# Minibinder swaps against a Jannaschia fasciclin-repeat protein

The binder covers a surface where short helices and loops bring leucines, prolines and glycines together, bordered by charged and polar side chains. This surface belongs to a putative surface protein with fasciclin (FAS1) repeats from Jannaschia, and the sequence used may be a single domain of it.

Target: MTLKALGAELCLATPTSAASLAELVRADARLSLLAAALDAAGLTGTIAQEGRFTVYAPTDDAFAALRPGLFEALLAAENRAQLTELLRYHLDDRVLTTRDLPNRVIRVQTLLDKSRICLERRGDGMVVIDANGGMAQVTEADIRADNGVLHVIDRVLVPGGIPVCEDLAD

Starting 65-residue minibinder: SFYFRAFLVMYYRGFDKFEERGDSEETERELWKEMYEKFKDEFSEEKLKKIFDQAMKSVKKQLNQ

In silico complex, binder last:
Amino acid sequence: MTLKALGAELCLATPTSAASLAELVRADARLSLLAAALDAAGLTGTIAQEGRFTVYAPTDDAFAALRPGLFEALLAAENRAQLTELLRYHLDDRVLTTRDLPNRVIRVQTLLDKSRICLERRGDGMVVIDANGGMAQVTEADIRADNGVLHVIDRVLVPGGIPVCEDLAD
Amino acid sequence: SFYFRAFLVMYYRGFDKFEERGDSEETERELWKEMYEKFKDEFSEEKLKKIFDQAMKSVKKQLNQ
């Protein structure tokens, strides 16, 4: 007896796929500004694809901590290059969970070319250090999607070159 | 070169300077000199002026609300 002969079994045995990173970001009320920014930059499709991604997701409160009017300015079409740079700095095309972190600071790539962030384990969590020395706390780590992992952060990461850290892992 | 970082620095500096001294042509000219010296090794002057003008437009819009 095959699964094809039992069509009802195929319906039952075809579980609902876990949500993608794009779906998780859109569904999370804390991340509404990030969702809007990704749509405006045309990057939502990137994190909706099959693959292996990590998203460092600033909350709406993290965006609100920026100078008044700055986020709204980035949504203007003339500033799309700046917005795209910012958003690619919060993305990685590999899966990085808290379990993947060694007991030292590591420097890792982002989807923004020639840029890096530093990751440091802090107890059961971690912090993200941007190229300008800004430190973002991961307030909720290791949120699993079908195409990667989401880490909620309390500060917007500011793009730059290569932060000072020891590059002891990939 | 990183467009967002330059835009951010210019936005923050523009916001502070225009709040303190107003958005006169003299104030904007002084700010341009400051930003040019800071970023001239990262951008061509043409590209840097474009980023600067975008940032100043955005600052003025915010302060006039």
């Amino acid at each position: 007896m095959t699964l094809k002969a039992l069509g009802a079994e195929l319906c039952l045995a075809t579980p609902t796929s876990a949500a993608s990173l794009a779906e998780l970001v859109r569904a999370d009320a804390r991340l509404s500004l990030l969702a809007a920014a990704l749509d405006a930059a045309g990057l939502t499709g990137t994190i909706a694809q099959e693959g292996r991604f990590t998203v460092y997701a600033p909350t709406d409160d993290a965006f609100a901590a920026l100078r008044p009017g700055l986020f709204e300015a980035l949504l203007a079409a003339e500033n799309r290059a700046q917005l795209t740079e910012l958003l690619r700095y919060h993305l990685d095309d590999r899966v990085l969970t808290t379990r993947d972190l060694p007991n030292r600071v590591i420097r890792v790539q982002t989807l923004l070319d020639k840029s890096r962030i530093c990751l440091e384990r802090r107890g059961d969590g971690m912090v993200v250090i941007d190229a300008n020395g800004g430190m973002a706390q991961v307030t909720e780590a290791d949120i699993r999607a079908d195409n990667g992992v989401l880490h909620v952060i309390d500060r917007v990461l500011v793009p730059g070159g290569i932060p000072v850290c020891e590059d002891l892992a990939d | 070169s990183f467009y967002f970082r330059a835009f951010l620095v210019m936005y923050y500096r523009g916001f502070d300077k225009f709040e303190e001294r107003g958005d006169s042509e003299e104030t904007e000219r002084e700010l341009w000199k400051e930003m040019y010296e800071k970023f001239k090794d990262e951008f061509s002057e043409e590209k840097l002026k474009k980023i600067f003008d975008q940032a100043m437009k955005s600052v003025k819009k915010q302060l006039n609300q």

The binder lays its first helix across the site, with further contacts from its N-terminal loop and third helix. All structures, and the effect of every swap, are inferred by computation rather than measured. Each mutant is made from the working design, the best so far, and compared with it.

## 1. p.Arg5Met

The first mutant modeled is p.Arg5Met, and it appears to impair binding. Arg5, in the binder's first helix, hydrogen-bonds to the target's Asn132. Methionine cannot donate that bond and only grazes the area, while binder Leu8 loses touch with target Val158. These losses may explain the result, and the swap is dropped.

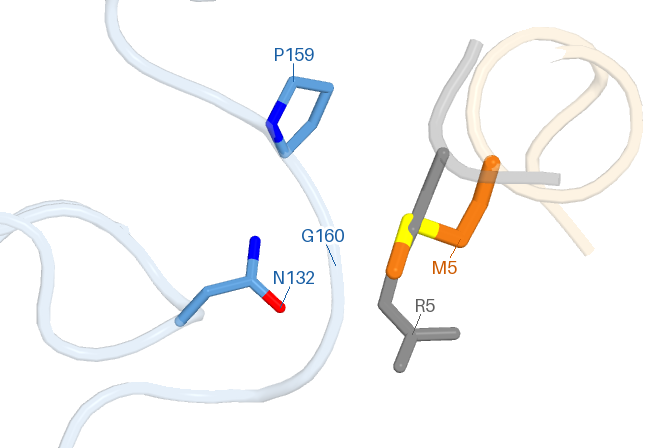
The p.Arg5Met swap, old side chain in gray and new in orange, with target Asn132, Pro159 and Gly160 in blue. Here and below, any dashes link polar atoms that lie close in one sampled model; some don't hold up in repeat predictions, and the text doesn't count them.

## 2. p.Arg5Asn/p.Phe7Val

What p.Arg5Asn/p.Phe7Val produces is much weaker predicted binding. The mutant cannot be placed reliably on the target, so its contacts are unknown. In the working design, Phe7 of the first helix lies against the target's Leu70, Leu74, Asn79 and Gln82. Valine would probably underfill that space, but Arg5 changes too, so neither swap can be blamed alone.

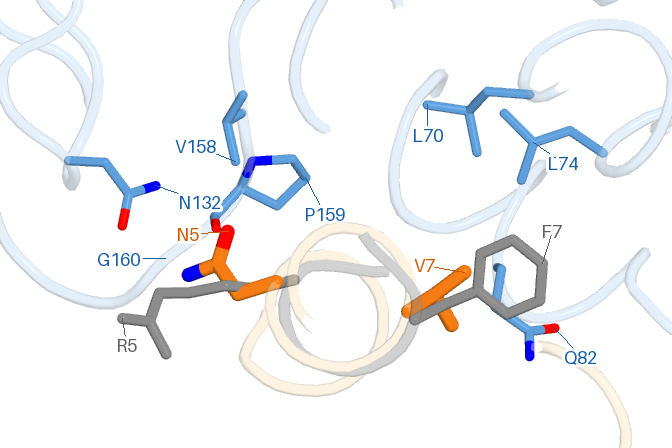
The p.Arg5Asn/p.Phe7Val mutant laid onto the earlier design's pose, with target residues including Leu70, Leu74 and Asn132.

## 3. p.Tyr3Phe/p.Arg5Glu

Introduced into the working design, p.Tyr3Phe/p.Arg5Glu gives a predicted loss in binding. Phe3, near the start of the first helix, keeps the backbone hydrogen bond to target Glu85 and adds contact with that residue and Ala81. Glu5 reverses the charge and gives up the bond to target Asn132. That makes Glu5 the likelier cause, although the swaps are not separated.

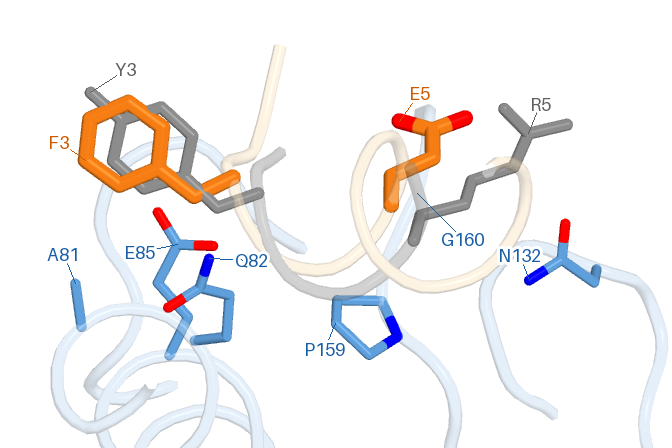
The p.Tyr3Phe/p.Arg5Glu swaps with target residues including Ala81, Glu85 and Asn132.

## 4. p.Gln62Tyr

Modeled next is p.Gln62Tyr, which appears to enhance binding. Position 62, in the binder's third helix, rests on the target's Pro68 and Gly69 both before and after the swap. A flat aromatic ring plausibly covers this proline and glycine better than a flexible amide does. Binder Tyr11 and Phe15 also gain contact with the same loop. Tyr62 joins the working design.

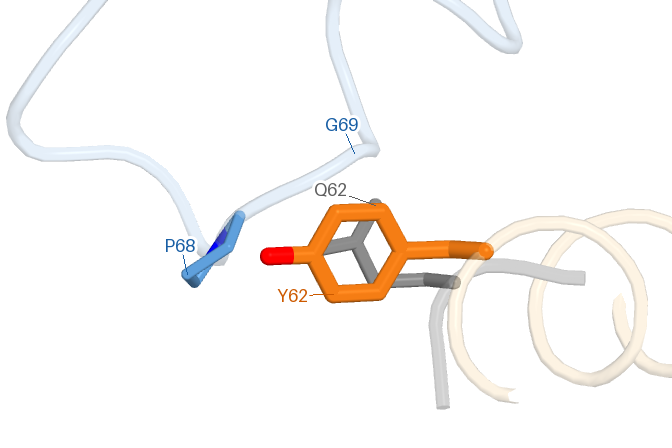
The p.Gln62Tyr swap with target Pro68 and Gly69.

## 5. p.Tyr3Val

What p.Tyr3Val produces is tighter predicted binding. Binder Tyr3 contributes only a backbone hydrogen bond to target Glu85. Valine keeps it and also nestles against Gln82 and Glu85, suggesting that a compact aliphatic group suits this target helix. Although binder Phe4 loses contact with target Val158, Val3 is carried forward.

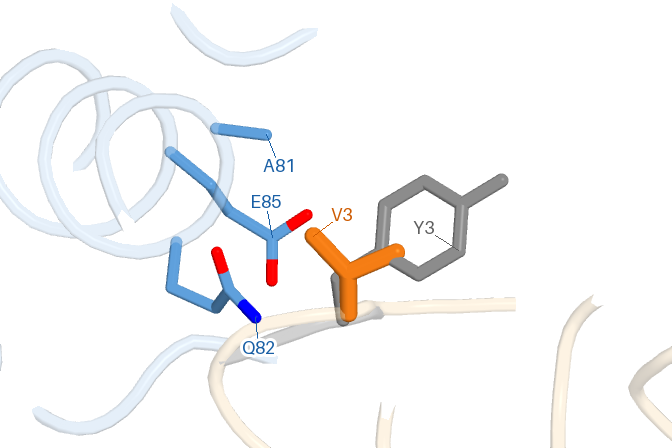
The p.Tyr3Val swap with target Ala81, Gln82 and Glu85.

## 6. p.Phe2Leu

In the updated working design, p.Phe2Leu brings a predicted loss in binding. Phe2, in the binder's N-terminal loop, sits against the target's Glu85, Leu112, Gly160 and Gly161. Leucine keeps most of this but misses Gly161. Being hydrophobic seems insufficient here, perhaps because a broad ring lies better over exposed glycine backbone. Phe2 stays.

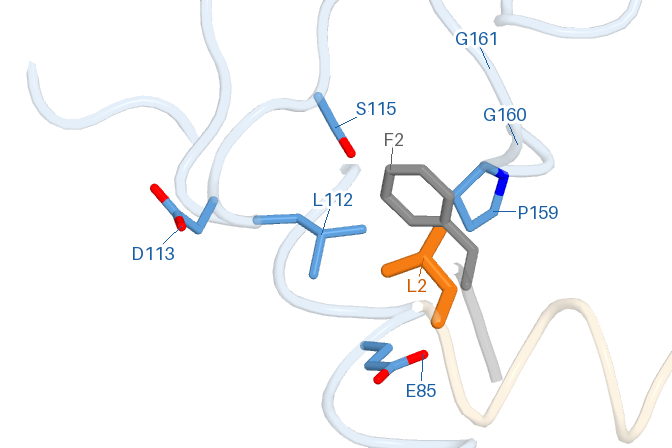
The p.Phe2Leu swap with target residues including Glu85, Leu112, Gly160 and Gly161.

## 7. p.Phe2Asn/p.Phe15Tyr

The pair modeled here is p.Phe2Asn/p.Phe15Tyr, and it appears to impair binding severely. Small, polar Asn2 leaves the target's Glu85 and Leu112 and only brushes the glycines. Farther along the binder, in the first helix, Tyr15 keeps the contact that Phe15 makes with target Pro68 but loses Arg67. Both ends of the interface give up packing, so either swap could contribute.

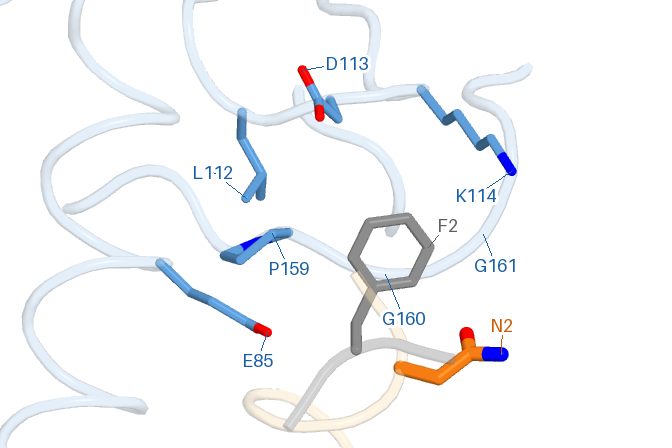
The p.Phe2Asn swap with target residues including Leu112, Gly160 and Gly161.

## 8. p.Phe2Tyr/p.Tyr62Glu

For p.Phe2Tyr/p.Tyr62Glu, the prediction is much weaker binding. Tyr2 retains most of the phenylalanine's contacts and adds hydrogen bonds to the target backbone at Asp113, Lys114 and Ser115. Glu62 still touches target Pro68 and Gly69, but it replaces the ring with a negative charge close to target Glu72. Repulsion and poorer packing there are plausible causes, and the effect of Tyr2 alone remains unknown.

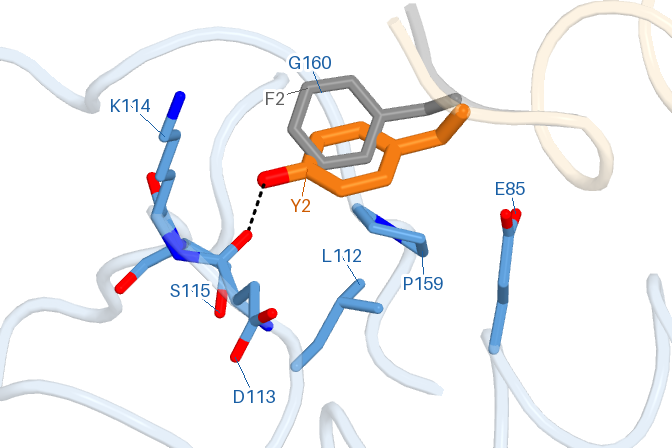
The p.Phe2Tyr swap with target residues including Asp113, Lys114 and Ser115.

## 9. p.Phe2Asp

Placed in the working design, p.Phe2Asp causes a large predicted loss in binding. Aspartate loses the ring's contact with target Leu112 and scarcely reaches Glu85 or the glycines. Binder Phe7 also parts from target Leu70. A short acid seems ill suited to a spot bounded by a leucine and a glutamate, and it is discarded.

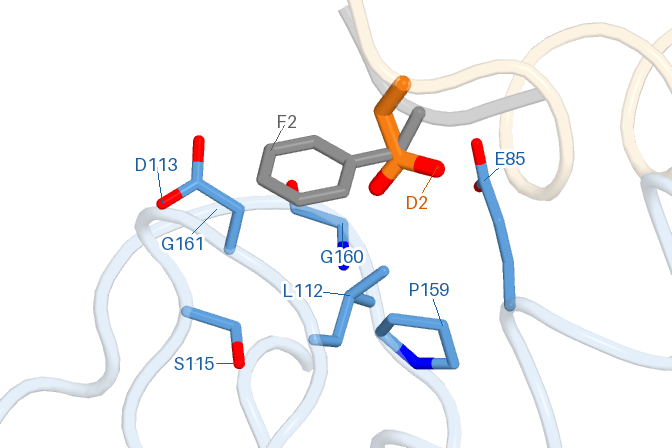
The p.Phe2Asp swap with target residues including Glu85, Leu112 and Gly160.

## 10. p.Phe15Asn

What is modeled in this case is p.Phe15Asn, and it appears to impair binding greatly. Binder Phe15 leans on the target's Arg67 and Pro68, both good partners for an aromatic face. With asparagine, no dependable binding arrangement emerges, so there are no new contacts to compare. Since this is the only swap, the ring probably helps anchor this end of the first helix.

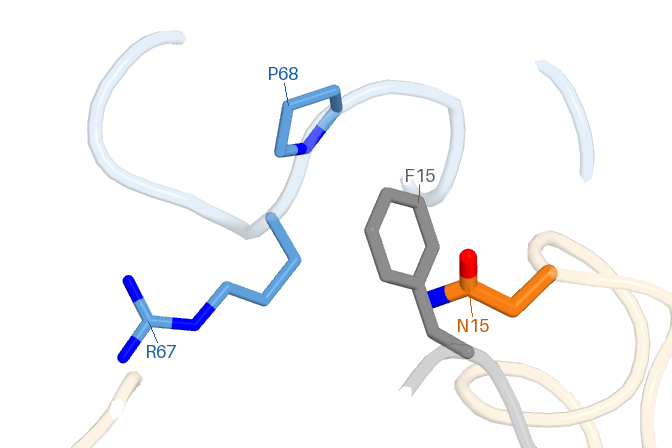
The p.Phe15Asn swap with target Arg67 and Pro68.

## 11. p.Leu8Ile

What p.Leu8Ile produces is weaker predicted binding. Leu8, in the first helix, touches the target's Val158, whereas isoleucine touches Leu70 instead. The side chains are equally large but branch differently. The exchange of partners does not clearly explain the loss, though contact with Val158 may be worth more. Ile8 is not kept.

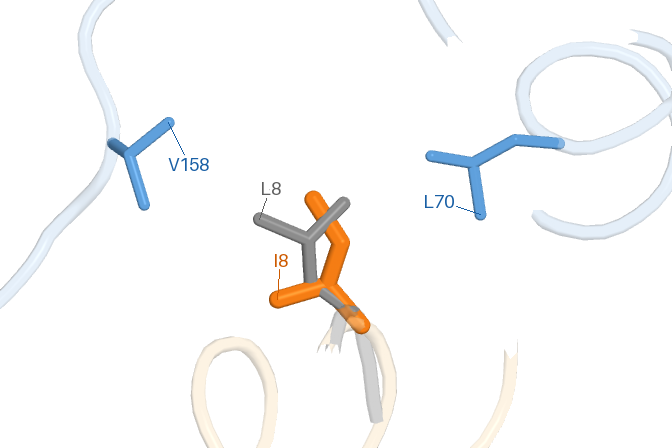
The p.Leu8Ile swap with target Leu70 and Val158.

## 12. p.Tyr11Arg

Introduced into the working design, p.Tyr11Arg gives a steep predicted loss in binding. Tyr11, in the first helix, lies along the target's Arg67, Gly69 and Leu70 and hydrogen-bonds to the backbone of Pro68 and Leu70. Arginine retains only the Pro68 bond and the packing against Leu70, and binder Tyr12 loses its bond to the Arg67 backbone. A positive charge near target Arg67 may compound the loss of the ring.

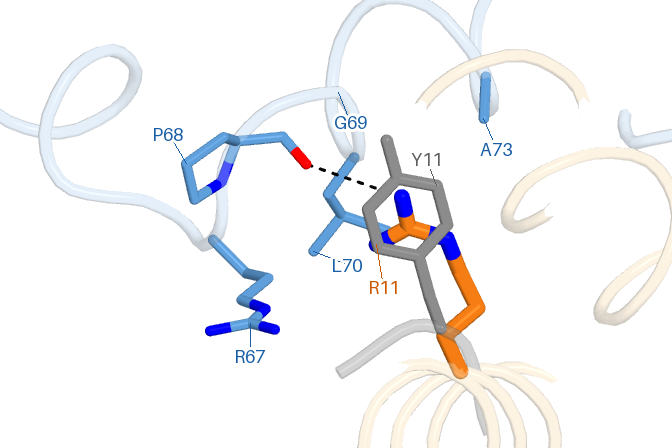
The p.Tyr11Arg swap with target Arg67, Pro68, Gly69, Leu70 and Ala73.

## 13. p.Tyr11Ser

Here the modeled swap is p.Tyr11Ser, which appears to impair binding. Serine has a hydroxyl but seems too short to use it: the bonds to the target's loop backbone vanish, leaving marginal contact with Arg67 and Leu70. Binder Phe7 and Phe15 also lose target Leu70 and Pro68, respectively, which suggests that Tyr11 helps seat its neighbors.

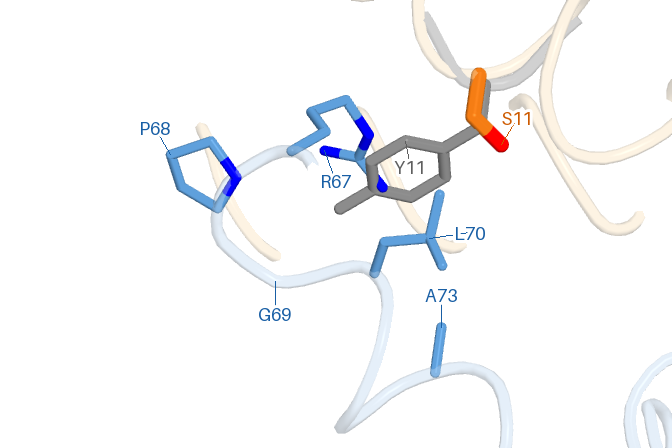
The p.Tyr11Ser swap with target residues including Arg67, Pro68 and Leu70.

## 14. p.Leu8Tyr/p.Tyr12Asn

What p.Leu8Tyr/p.Tyr12Asn produces is tighter predicted binding. Tyr8 spans the target's Val158 and Leu70, which leucine and isoleucine each reach only singly in this setting. One helical turn away, Asn12 stays against target Arg67 but lacks the tyrosine's hydrogen bond to its backbone. The wider reach of Tyr8 is an appealing explanation, though neither swap is tested alone. Both enter the working design.

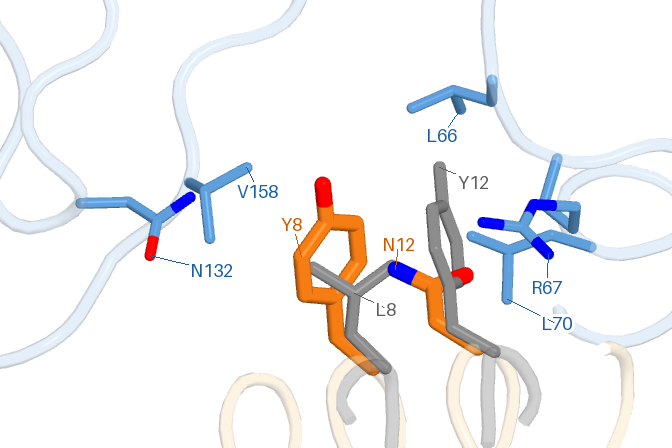
The p.Leu8Tyr/p.Tyr12Asn swaps with target residues including Arg67, Leu70 and Val158.

## 15. p.Val3Tyr/p.Asn12Tyr

Applied to the new working design, p.Val3Tyr/p.Asn12Tyr yields a predicted loss in binding. Both swaps restore starting residues. Tyr12 regains its bond to the target's Arg67 backbone and touches Leu70, while Tyr3 gives up the valine's contacts with target Ala81 and Gln82. The result fits the preference for valine in mutant 5 but leaves the effect of position 12 unresolved. Val3 and Asn12 stay.

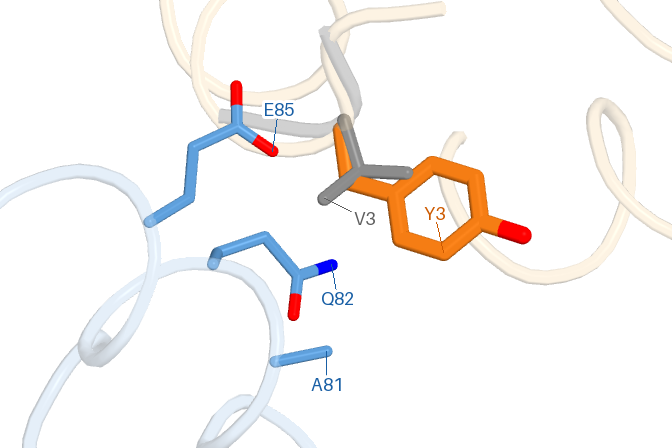
The p.Val3Tyr swap with target Ala81, Gln82 and Glu85.

## 16. p.Gln54Glu

This mutant models p.Gln54Glu, which appears to leave binding about the same. Gln54, in the binder's third helix, hydrogen-bonds to target Gln82 and the backbone of Glu78. Glutamate instead rests against Glu78 and Asn79, bringing like charges together, and binder Lys57 loses its salt bridge to Glu78. The contacts do not explain why this costs so little, though solvent exposure could soften such changes. Gln54 is retained.

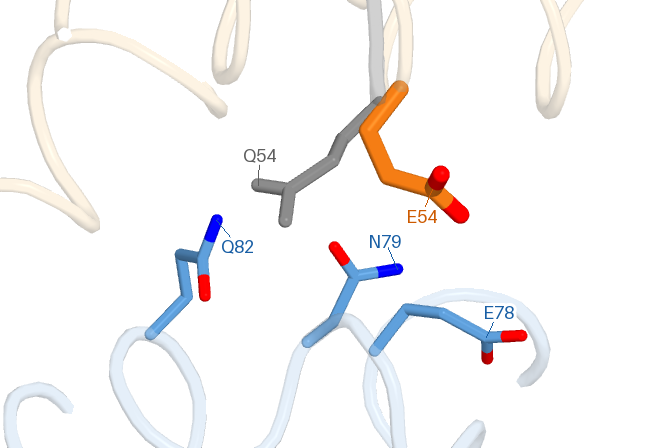
The p.Gln54Glu swap with target Glu78, Asn79 and Gln82.

## 17. p.Arg5Ala

With p.Arg5Ala, predicted binding is essentially unaltered. In the current working design, Arg5 no longer bonds to target Asn132 and simply rests on Pro159. Alanine makes only faint contact with Pro159 and Gly160. The contrast with methionine in mutant 1 may arise because there is now no hydrogen bond to lose. With no gain, Arg5 stays.

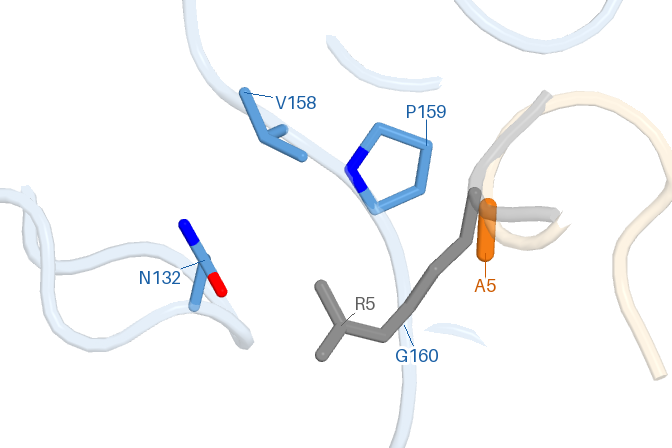
The p.Arg5Ala swap with target Asn132, Val158, Pro159 and Gly160.

## 18. p.Val3Ile

Introduced into the working design, p.Val3Ile produces no clear net change in predicted binding. Like valine, isoleucine sits against the target's Ala81 and Gln82 and keeps the backbone hydrogen bond to Glu85. Its extra carbon finds no new partner, suggesting that either branched side chain serves. Val3 remains.

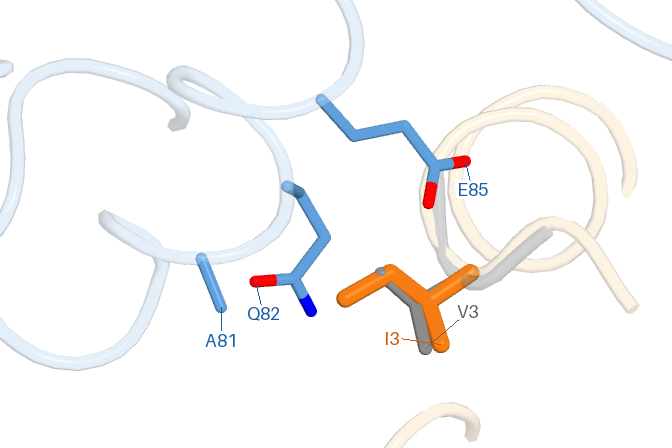
The p.Val3Ile swap with target Ala81, Gln82 and Glu85.

## 19. p.Tyr11Leu

Modeled in this case is p.Tyr11Leu, and it appears to impair binding. Leucine touches target Ala73 in place of the tyrosine's packing and hydrogen bonds along Arg67 to Leu70. Binder Val3 also loses its bond to target Glu85. Together with the arginine and serine results, this suggests that the loop favors a ring and a hydrogen-bonding tip in one side chain. Tyr11 stays.

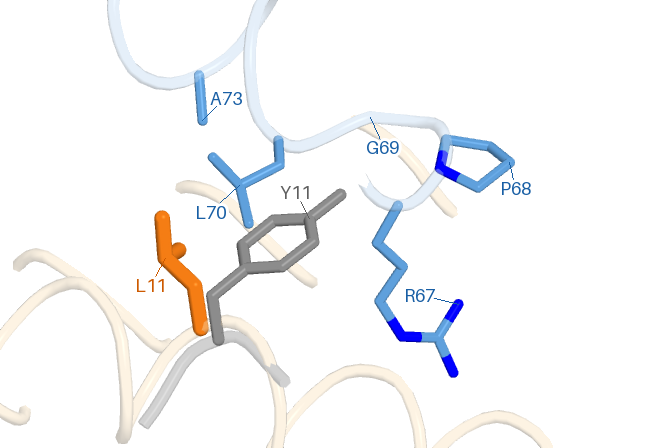
The p.Tyr11Leu swap with target residues including Pro68, Leu70 and Ala73.

## The final design and what the target favors

The best design overall is mutant 14, which carries p.Tyr3Val/p.Leu8Tyr/p.Tyr12Asn/p.Gln62Tyr. It is predicted to bind far better than the starting design, with a confidently modeled interface.

Final sequence: SFVFRAFYVMYNRGFDKFEERGDSEETERELWKEMYEKFKDEFSEEKLKKIFDQAMKSVKKYLNQ

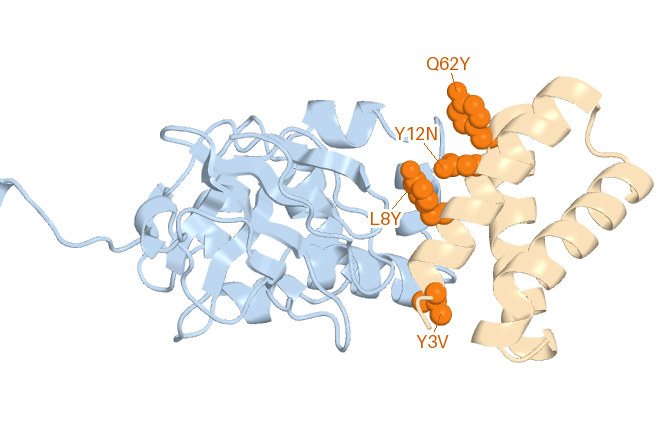
The whole final complex, target in pale blue and binder in pale orange, with side chains that differ from the start as orange spheres.

The predictions favor a run of aromatic side chains along the binder's N-terminal loop and first helix. Phe2 covers the target's Leu112, Gly160 and Gly161. Tyr11 both packs against and hydrogen-bonds to the Arg67 to Leu70 loop, flanked by Phe15 and, from the third helix, Tyr62. Binder Phe4 and Phe7 occupy the patch around target Leu74 and Gln82, although Phe4 is never swapped and Phe7 only in a pair. Tyr8, which bridges target Leu70 and Val158, is favored in combination with Asn12.

Binder position 3 does best with a compact branched residue, valine or isoleucine. The polar edge looks more forgiving: in the final design, position 5 tolerates alanine and position 54 glutamate. The salt bridge from binder Asp16 to target Arg67 is untested.

The predictions argue against replacing the rings at binder positions 2, 11 and 15 with small polar residues, and against leucine at 2 or 11 and isoleucine at 8. They also disfavor aspartate at 2, arginine at 11 and, less certainly, glutamate at 62, each of which puts a charge near a like charge on the target.